A histidine on a loop of the target, flanked by an aspartate and a threonine, is the landmark of this binding site, which also takes in nonpolar and charged residues from nearby helices and strands. The target is the liver-like fatty acid-binding protein of Branchiostoma.

Target sequence: MPFDLERGTGTWKLSKYSDNFGEIMVKLGVPAEYMDAFKATEVSIECTVSGNTFTDKVTMMGKTTINTYTLGEECEETDHTGTKRKVTYTMDGDTLVYVYPSHDDGKGLVVRQTLRWIDDKTLHHTYNVGDLEGWSEGQKV

Starting minibinder, 89 residues: MLDPFYAAMLPVMLFVLRQMSKKIYKYISPEARKRIDEGLKILEKLLDAGADDPEIRRKFMKEADELAAFLRKEKKKVDKRKKGLGIKN

Predicted complex (target, then binder):
């Protein structure tokens, strides 16, 4: 079955992480000293889907950030440092695939992520960052 | 979808910086306290102004890095004084 994007509409909480998740995030540019606090803090994600376009509304400690993406179109996302990166979301069967053509300004870091449903309320998110492979899971509330 | 780390990182950084400051605040000079208070206020204002704006994020990161470095320097001074006095932290 194709990845059901419309089922993504709702409120989400991250619930599980691979043992190396902190290492994955550091390689993606998250400063290591903040990772313990990050994982201990509850993050609320409201996802809204309309056709092939989806919006993630992330709230943390009362501060809200909004990101909007359209399937098959190269989109621009801004990281926590203000750096803009190109990303394209594509459907590969039951898997939503994130492709970053140049994550580190052409220095060679290969970043690929995937998302798939593993039950009615759980999305499994894989991270392939250079030679590292890890995962997280989100629960629809 | 479901990748909150870019969006949620800045509030977490502010929270951590506040916690770092609390641990040393009563042991540092009034001038150091003022620097910390000013830095934390700037960071809070930047978050309130719009964490979605790339320029706001850049300014936040710069101030946060400077404040973190200041806090580490002050922590080293506090730790040396406690060690010289035999105070366990």
């Amino acid at each position: 079955m194709p990845f059901d994007l419309e089922r993504g509409t709702g409120t989400w909480k991250l619930s599980k992480y691979s043992d190396n998740f902190g290492e994955i995030m550091v390689k993606l540019g998250v400063p290591a000293e903040y990772m313990d606090a990050f994982k201990a803090t509850e993050v609320s994600i409201e996802c809204t889907v309309s056709g092939n376009t989806f919006t993630d509304k992330v709230t943390m400690m009362g501060k809200t950030t909004i990101n909007t993406y359209t399937l098959g179109e190269e989109c621009e996302e801004t990281d926590h440092t203000g750096t803009k990166r190109k990303v394209t979301y594509t459907m590969d069967g039951d898997t939503l695939v994130y492709v970053y053509p140049s994550h580190d300004d052409g220095k060679g870091l290969v970043v690929r992520q995937t998302l798939r449903w593993i039950d009615d309320k759980t999305l499994h998110h894989t991270y392939n960052v250079g030679d590292l492979e890890g995962w997280s899971e989100g629960q629809k509330v | 979808m479901l990748d909150p780390f870019y969006a949620a990182m800045l509030p977490v950084m502010l929270f951590v910086l506040r916690q770092m400051s609390k641990k040393i605040y009563k042991y540092i000079s009034p001038e150091a306290r003022k620097r910390i208070d000013e830095g934390l206020k700037i960071l809070e204002k930047l978050l309130d102004a719009g964490a979605d704006d790339p320029e706001i994020r850049r300014k936040f990161m710069k101030e946060a890095d400077e404040l973190a470095a200041f806090l580490r320097k002050e922590k080293k001074k506090v730790d040396k004084r406690k060690k010289g006095l035999g105070i366990k932290n």

All structures and outcomes here are computed predictions, and experiments might show something different.

The binder's first helix supplies most of the starting interface, while its third lies against that histidine, target His80. Each design makes replacements in the baseline, the best binder so far, and they carry forward only if that design becomes the new baseline.

What happens with tryptophan in place of both Met9 and Asp48, and serine in place of Asp52?

Result: Predicted affinity falls. Trp9 keeps target Val30 and Phe38 but loses Tyr34 and His80. Removing the aspartates also costs a salt bridge to target Lys63 and a hydrogen bond to Thr65, so lost packing and lost polar bonds may both contribute.

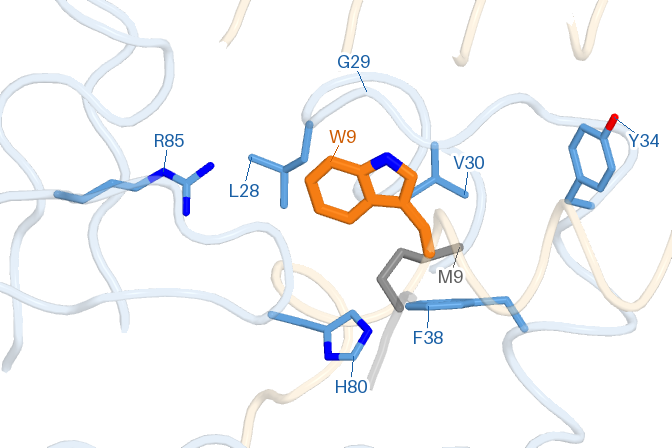
Tryptophan (orange) in place of Met9 (gray), with target residues including Val30, Phe38 and His80 in blue. These views use one predicted model apiece and draw its polar contacts as dashes; a bond that most other predictions lack is treated as absent in the text.

What about threonine in place of Asp52, histidine in place of Met61 and tryptophan in place of Ala68?

Result: The set is predicted to be tolerated, and the baseline stays. Thr52 trades the hydrogen bond to target Thr65 for added contact with Ile66, His61 loses target His80, and Trp68 reaches target Glu33. Gains and losses may cancel.

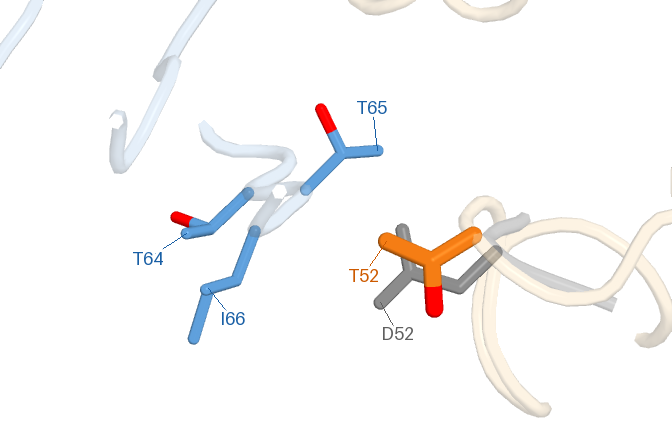
Threonine in place of Asp52, beside target Thr64, Thr65 and Ile66.

How does the binder fare with leucine in place of Val16 and asparagine in place of Arg57?

Result: It is far less likely to bind, by the model, which finds no reliable placement for it. In the baseline, Val16 touches target Tyr34, and Arg57 hydrogen-bonds to the backbone of target Thr78 and Asp79. Asparagine may be too short for that job, though neither replacement is tested alone.

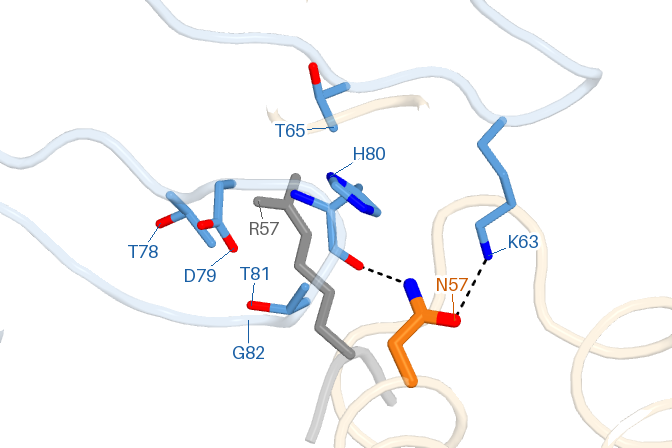
Asparagine in place of Arg57, with target Thr78, Asp79 and His80.

What follows from asparagine in place of Asp3 and tyrosine in place of both Phe5 and Met9?

Result: The calculation disfavors this design. Positions 3 and 5 keep their partners, while Tyr9 hydrogen-bonds to target His80 but leaves Val30 and Tyr34. The added hydroxyls may be costly in such nonpolar surroundings.

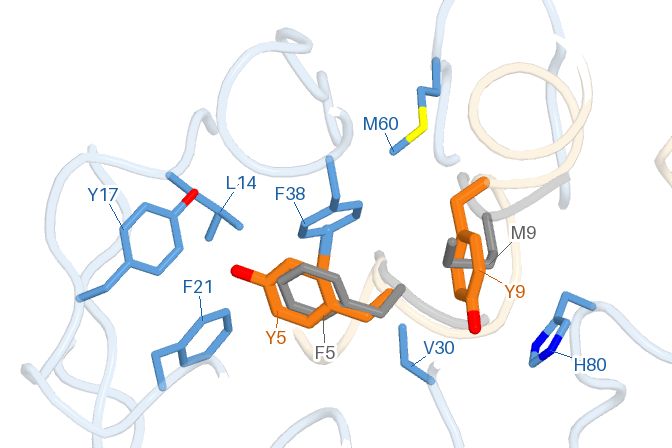
Tyrosines in place of Phe5 and Met9, with target Phe21, Phe38 and His80.

What of isoleucine in place of Phe5, methionine in place of Tyr6 and glutamine in place of Asp52?

Result: Predicted affinity is about level, and the baseline stands. Ile5 preserves packing against target Phe21, Met25 and Phe38, suggesting that a ring is not essential. Hydrogen bonds from position 6 to target His103 and from position 52 to target Thr65 disappear at no clear net cost.

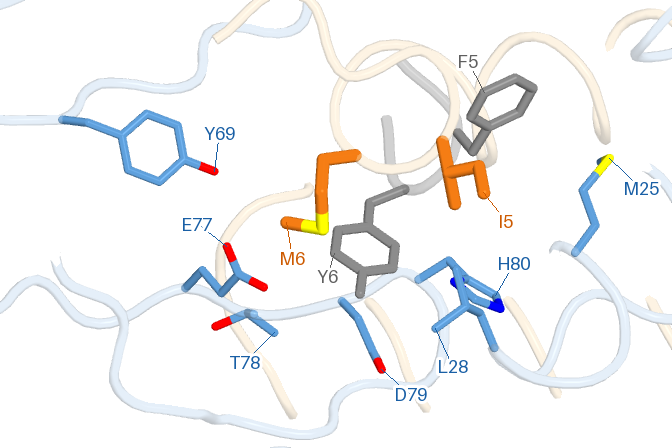
Isoleucine in place of Phe5 and methionine in place of Tyr6, with target Met25, Glu77 and Asp79.

What is the effect of methionine in place of Phe15 and leucine in place of Ala68?

Result: The pair is predicted to stabilize the complex, and this becomes the baseline. Met15 touches target Met61, as phenylalanine does. Where alanine only grazes target Tyr34, Leu68 rests against Pro31, Glu33 and Tyr34, plausibly filling a gap. Binder Val16 and Met20 also gain contact with target Glu33.

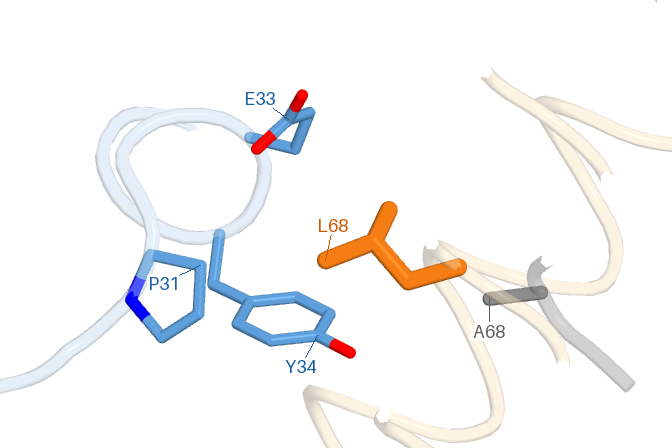
Leucine in place of Ala68, with target Pro31, Glu33 and Tyr34.

What if the binder has serine in place of both Leu2 and Met13, and leucine in place of Val12?

Result: This is predicted to be damaging. Ser2 keeps a backbone hydrogen bond to target Asp56 but gives up Trp12, Ile45 and Leu123, nonpolar partners that probably suit leucine better. Leu12 exchanges some neighbors, and Ser13 still touches target Tyr34.

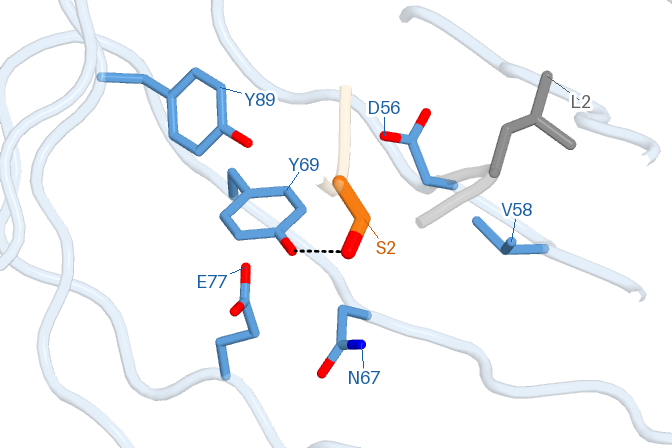
Serine in place of Leu2 near target Asp56 and Tyr69, with the old binder overlaid on the new pose.

What comes of alanine in place of both Met1 and Phe5?

Result: Predicted affinity falls, and the binder shifts. Position 1 loses target Cys47, Phe54 and Leu115, and position 5 loses target Phe21, Met25 and Phe38. Methyl groups are probably too small to fill these spaces.

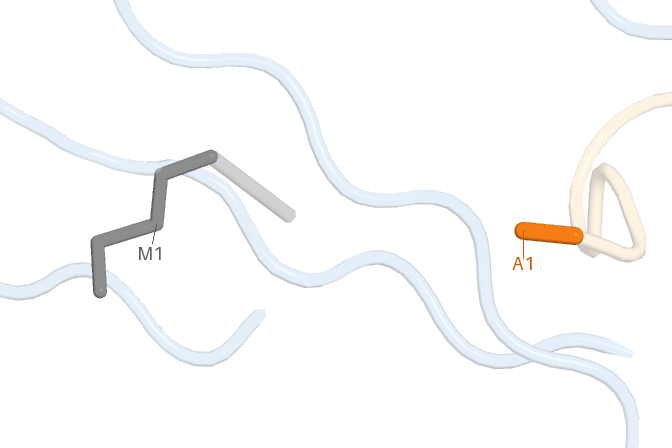
Alanine in place of Met1, with the old binder overlaid on the new pose and no target residue near enough to draw.

How about isoleucine in place of Met20 and lysine in place of Arg58?

Result: The calculation sees little difference, so the baseline is kept. Ile20 still meets target Glu33. Lys58 stays against target Gly82 without arginine's hydrogen bond to its backbone, which suggests that bond adds little.

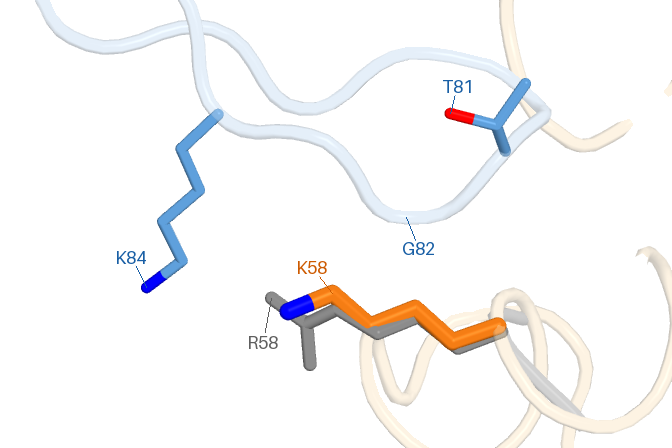
Lysine in place of Arg58, with target Thr81, Gly82 and Lys84.

What happens with phenylalanine in place of Met15 and lysine in place of Met20?

Result: The pair is predicted to be tolerated, leaving the baseline unchanged. The positions keep their respective target partners, Met61 and Glu33. Since Phe15 returns at no evident cost, Leu68 looks the likelier source of the earlier gain.

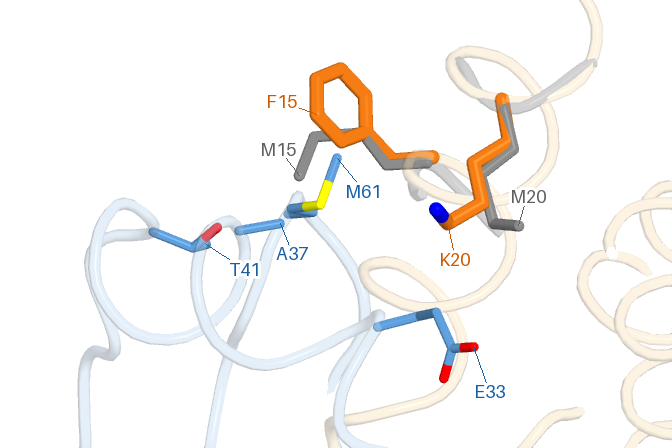
Phenylalanine in place of Met15 and lysine in place of Met20, with target Glu33 and Met61.

What about valine in place of Phe5 and threonine in place of Pro11?

Result: These are predicted to destabilize the complex severely. Val5 leaves target Phe21, Met25 and Phe38 for Leu28 and His103, and Thr11 loses target Lys63. Binder Asp3 also ends up near target Glu77, where like charges may repel.

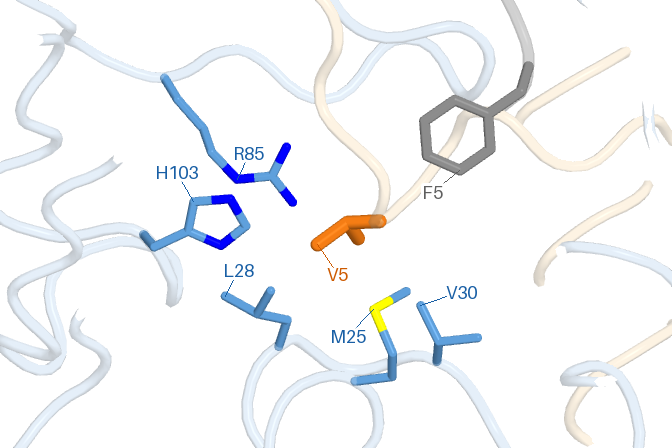
Valine in place of Phe5 near target Leu28 and His103, with the old binder overlaid on the new pose.

How does a design fare with arginine in place of Pro4 and glutamate in place of Val12?

Result: Predicted affinity falls sharply. Arg4 forms a salt bridge with target Glu77, but the binder shifts, and Glu12 loses target Phe38, Thr41 and Met60. Placing a charge on that largely nonpolar patch may cost more than a salt bridge repays.

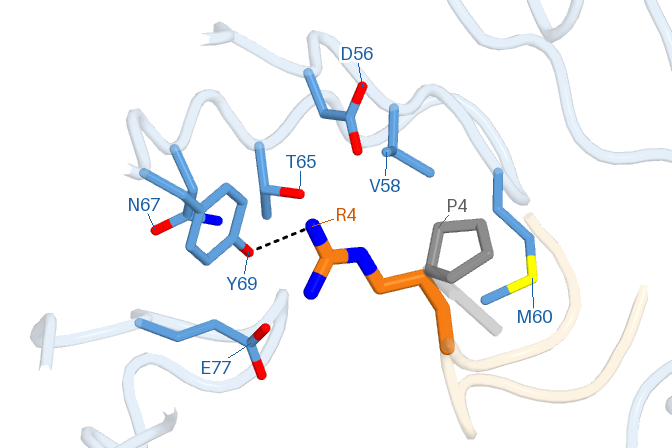
Arginine in place of Pro4, with target Val58, Tyr69 and Glu77.

What of asparagine in place of Leu2, leucine in place of Ala7 and threonine in place of Pro54?

Result: By the model, this design is less likely to bind. Asn2 hydrogen-bonds to target Glu77, Tyr89 and Tyr100 but, like serine, sheds leucine's nonpolar contacts. Position 7 loses target Thr65 and position 54 loses target Thr78, so the cause may be shared.

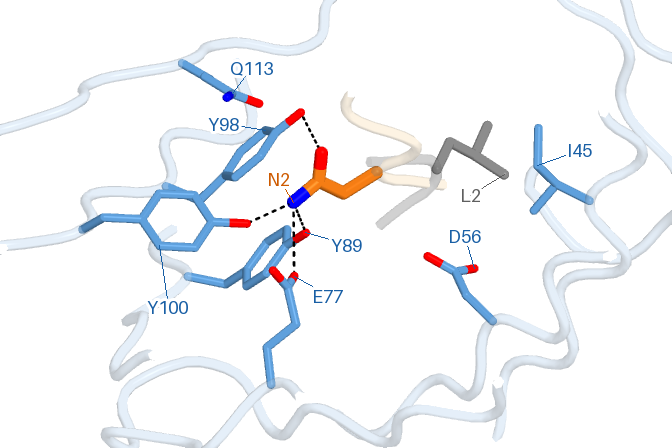
Asparagine in place of Leu2, with target Glu77, Tyr89 and Tyr100.

What follows from leucine in place of Tyr6 and valine in place of Leu68?

Result: The calculation strongly disfavors the pair. Leu6 only brushes its neighbors, without the hydrogen bonds that Tyr6 makes to target His80 and His103. The shorter Val68 keeps target Glu33 but loses Pro31 and Tyr34, so two areas appear to loosen together.

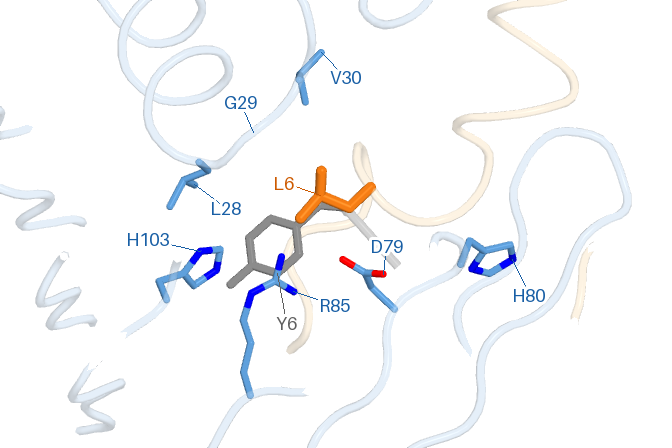
Leucine in place of Tyr6, with target Asp79, His80 and His103.

What if there is tyrosine in place of Asp3, glutamine in place of Pro4 and leucine in place of Phe70?

Result: Predicted affinity hardly moves, and the baseline stays. Tyr3 gains target Glu77, Asp79, Tyr100 and His103, while Gln4 touches target Val58 and Asn67 without hydrogen bonding. Position 70 has no stable partner either way. Losses elsewhere, including binder Met9 against target His80, may offset the gains.

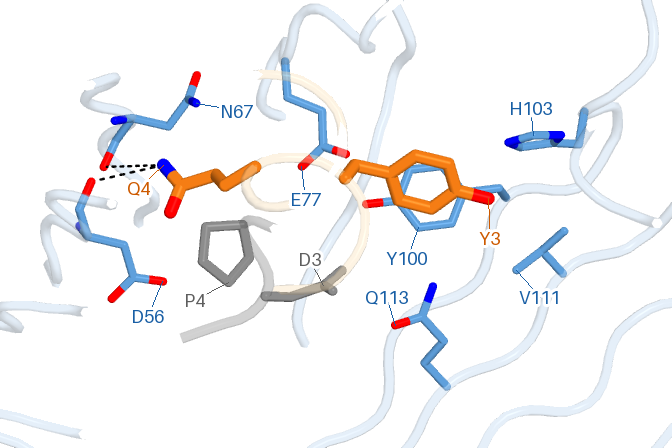
Tyrosine in place of Asp3 and glutamine in place of Pro4 near target Asn67, Glu77 and His103, with the old binder overlaid on the new pose.

What comes of leucine in place of Phe5 and arginine in place of Ala64?

Result: The combination is predicted to be very damaging. Leu5 moves from target Phe21, Met25 and Phe38 to Leu28 and Val30. Arg64 hydrogen-bonds to target Tyr34, but binder Val16 and Met20 lose target Glu33, perhaps because arginine crowds that area.

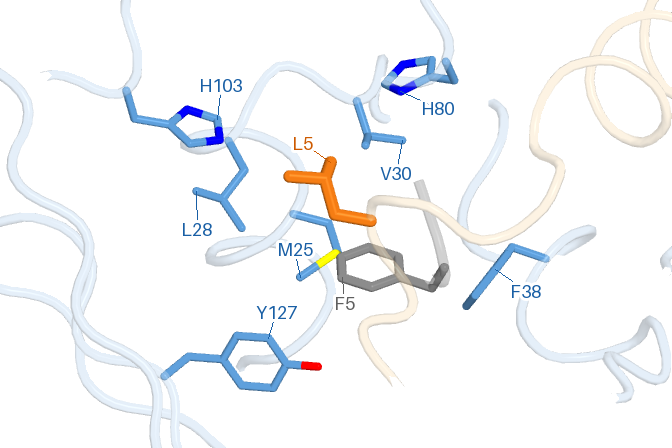
Leucine in place of Phe5, with target Leu28, Val30 and Phe38.

How about isoleucine in place of both Phe5 and Tyr6, and glutamine in place of Asp52?

Result: Predicted affinity rises greatly, giving a new baseline. Ile5 sits among target Leu14, Phe38, Val43 and Ile45. Ile6 gives up hydrogen bonds and gains target Met25, Leu28 and Val30, while Gln52 hydrogen-bonds to the backbone of target Ile66. Broader nonpolar burial may explain the gain. The earlier, neutral design with Ile5 and Gln52 has Met6 and a different baseline, so Ile6 cannot take sole credit.

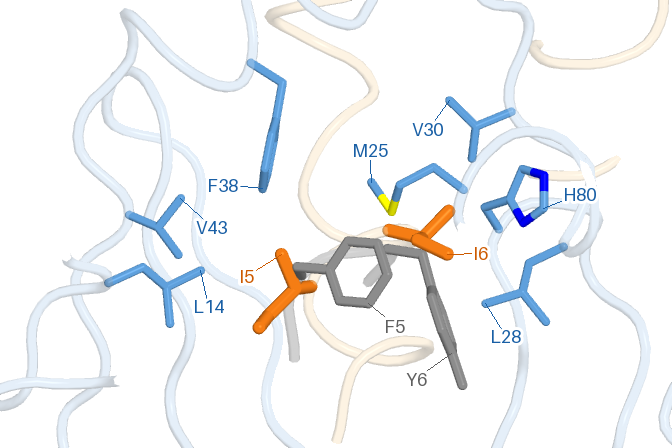
Isoleucines in place of Phe5 and Tyr6, with target Leu14, Met25, Leu28 and Phe38.

What happens with tyrosine in place of Asp3, glutamine in place of Pro4 and isoleucine in place of Ala51?

Result: The set is predicted to be advantageous and joins the baseline. Tyr3 forfeits a salt bridge to target Arg85 but removes a negative charge beside Glu77, and packs against both, plus Asp79, Tyr100 and His103. Gln4, a hydrogen-bond donor unlike proline, bonds to target Asp56, Thr65 and Tyr69. Ile51 covers target Lys63 and Thr65. Tyr3 and Gln4 bring no net gain in their earlier design, so their surroundings or Ile51 may make the difference.

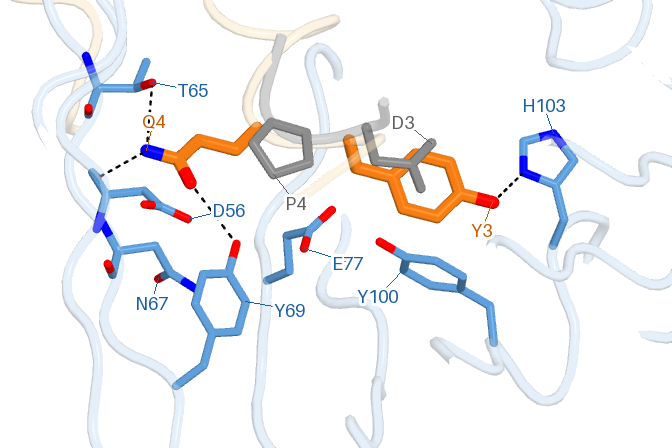
Tyrosine in place of Asp3 and glutamine in place of Pro4, with target Thr65, Tyr69, Glu77 and His103.

What is the effect of leucine in place of Arg58 and arginine in place of Ala64?

Result: They are predicted to destabilize the complex greatly. Position 58 is marginal to the interface with either residue. Arg64 again hydrogen-bonds to target Tyr34, while binder Ala8, Leu10 and Leu17 lose target Val58, His80 and Tyr34, respectively. Both designs with Arg64 fare badly, suggesting that it disturbs the first helix's seating, though it is never tested alone.

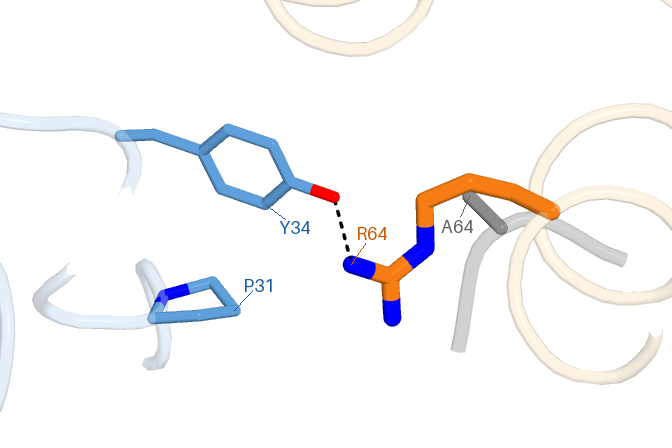
Arginine in place of Ala64, with target Pro31 and Tyr34.

The best design overall carries Tyr3, Gln4, Ile5, Ile6, Met15, Ile51, Gln52 and Leu68. Its predicted affinity is far above that of the start, and its interface is modelled with confidence.

Final sequence: MLYQIIAAMLPVMLMVLRQMSKKIYKYISPEARKRIDEGLKILEKLLDAGIQDPEIRRKFMKEADELLAFLRKEKKKVDKRKKGLGIKN

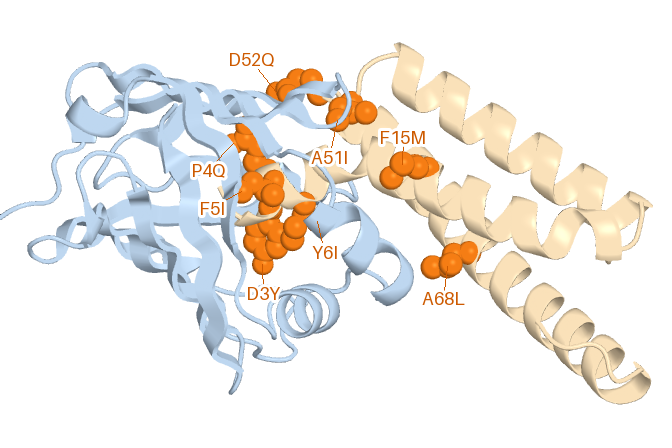
The final complex, with the target pale blue, the binder pale orange and side chains that differ from the start as orange spheres.

What does this target want from a binder? Because replacements come in groups, the preferences at single positions are inferences. The predictions favor a first helix that mixes nonpolar packing with well-placed polar groups. Met1 and Leu2 supply bulky nonpolar side chains at its tip. Ile5, Ile6 and Met9 cover the target's hydrophobic surface around Leu28, Val30 and Phe38, and a compact Val12 sits against target Ala37. Alongside them, the uncharged Tyr3 and Gln4 hydrogen-bond near target Glu77 and Thr65.

Farther along the binder, the predictions favor Asp48 and Ile51 at target Lys63, Gln52 at target Ile66, Arg57 reaching the backbone beside target His80, and Leu68 against target Pro31 and Tyr34. Binder positions 15 and 20 appear permissive. The calculations argue against small polar residues at position 2, large aromatics at 9, charges at 4 and 12 together, asparagine at 57 and arginine at 64. At positions 5 and 6, being nonpolar does not seem enough: isoleucines feature in the largest predicted gain, whereas leucine at either, or valine at 5, accompanies a large predicted loss.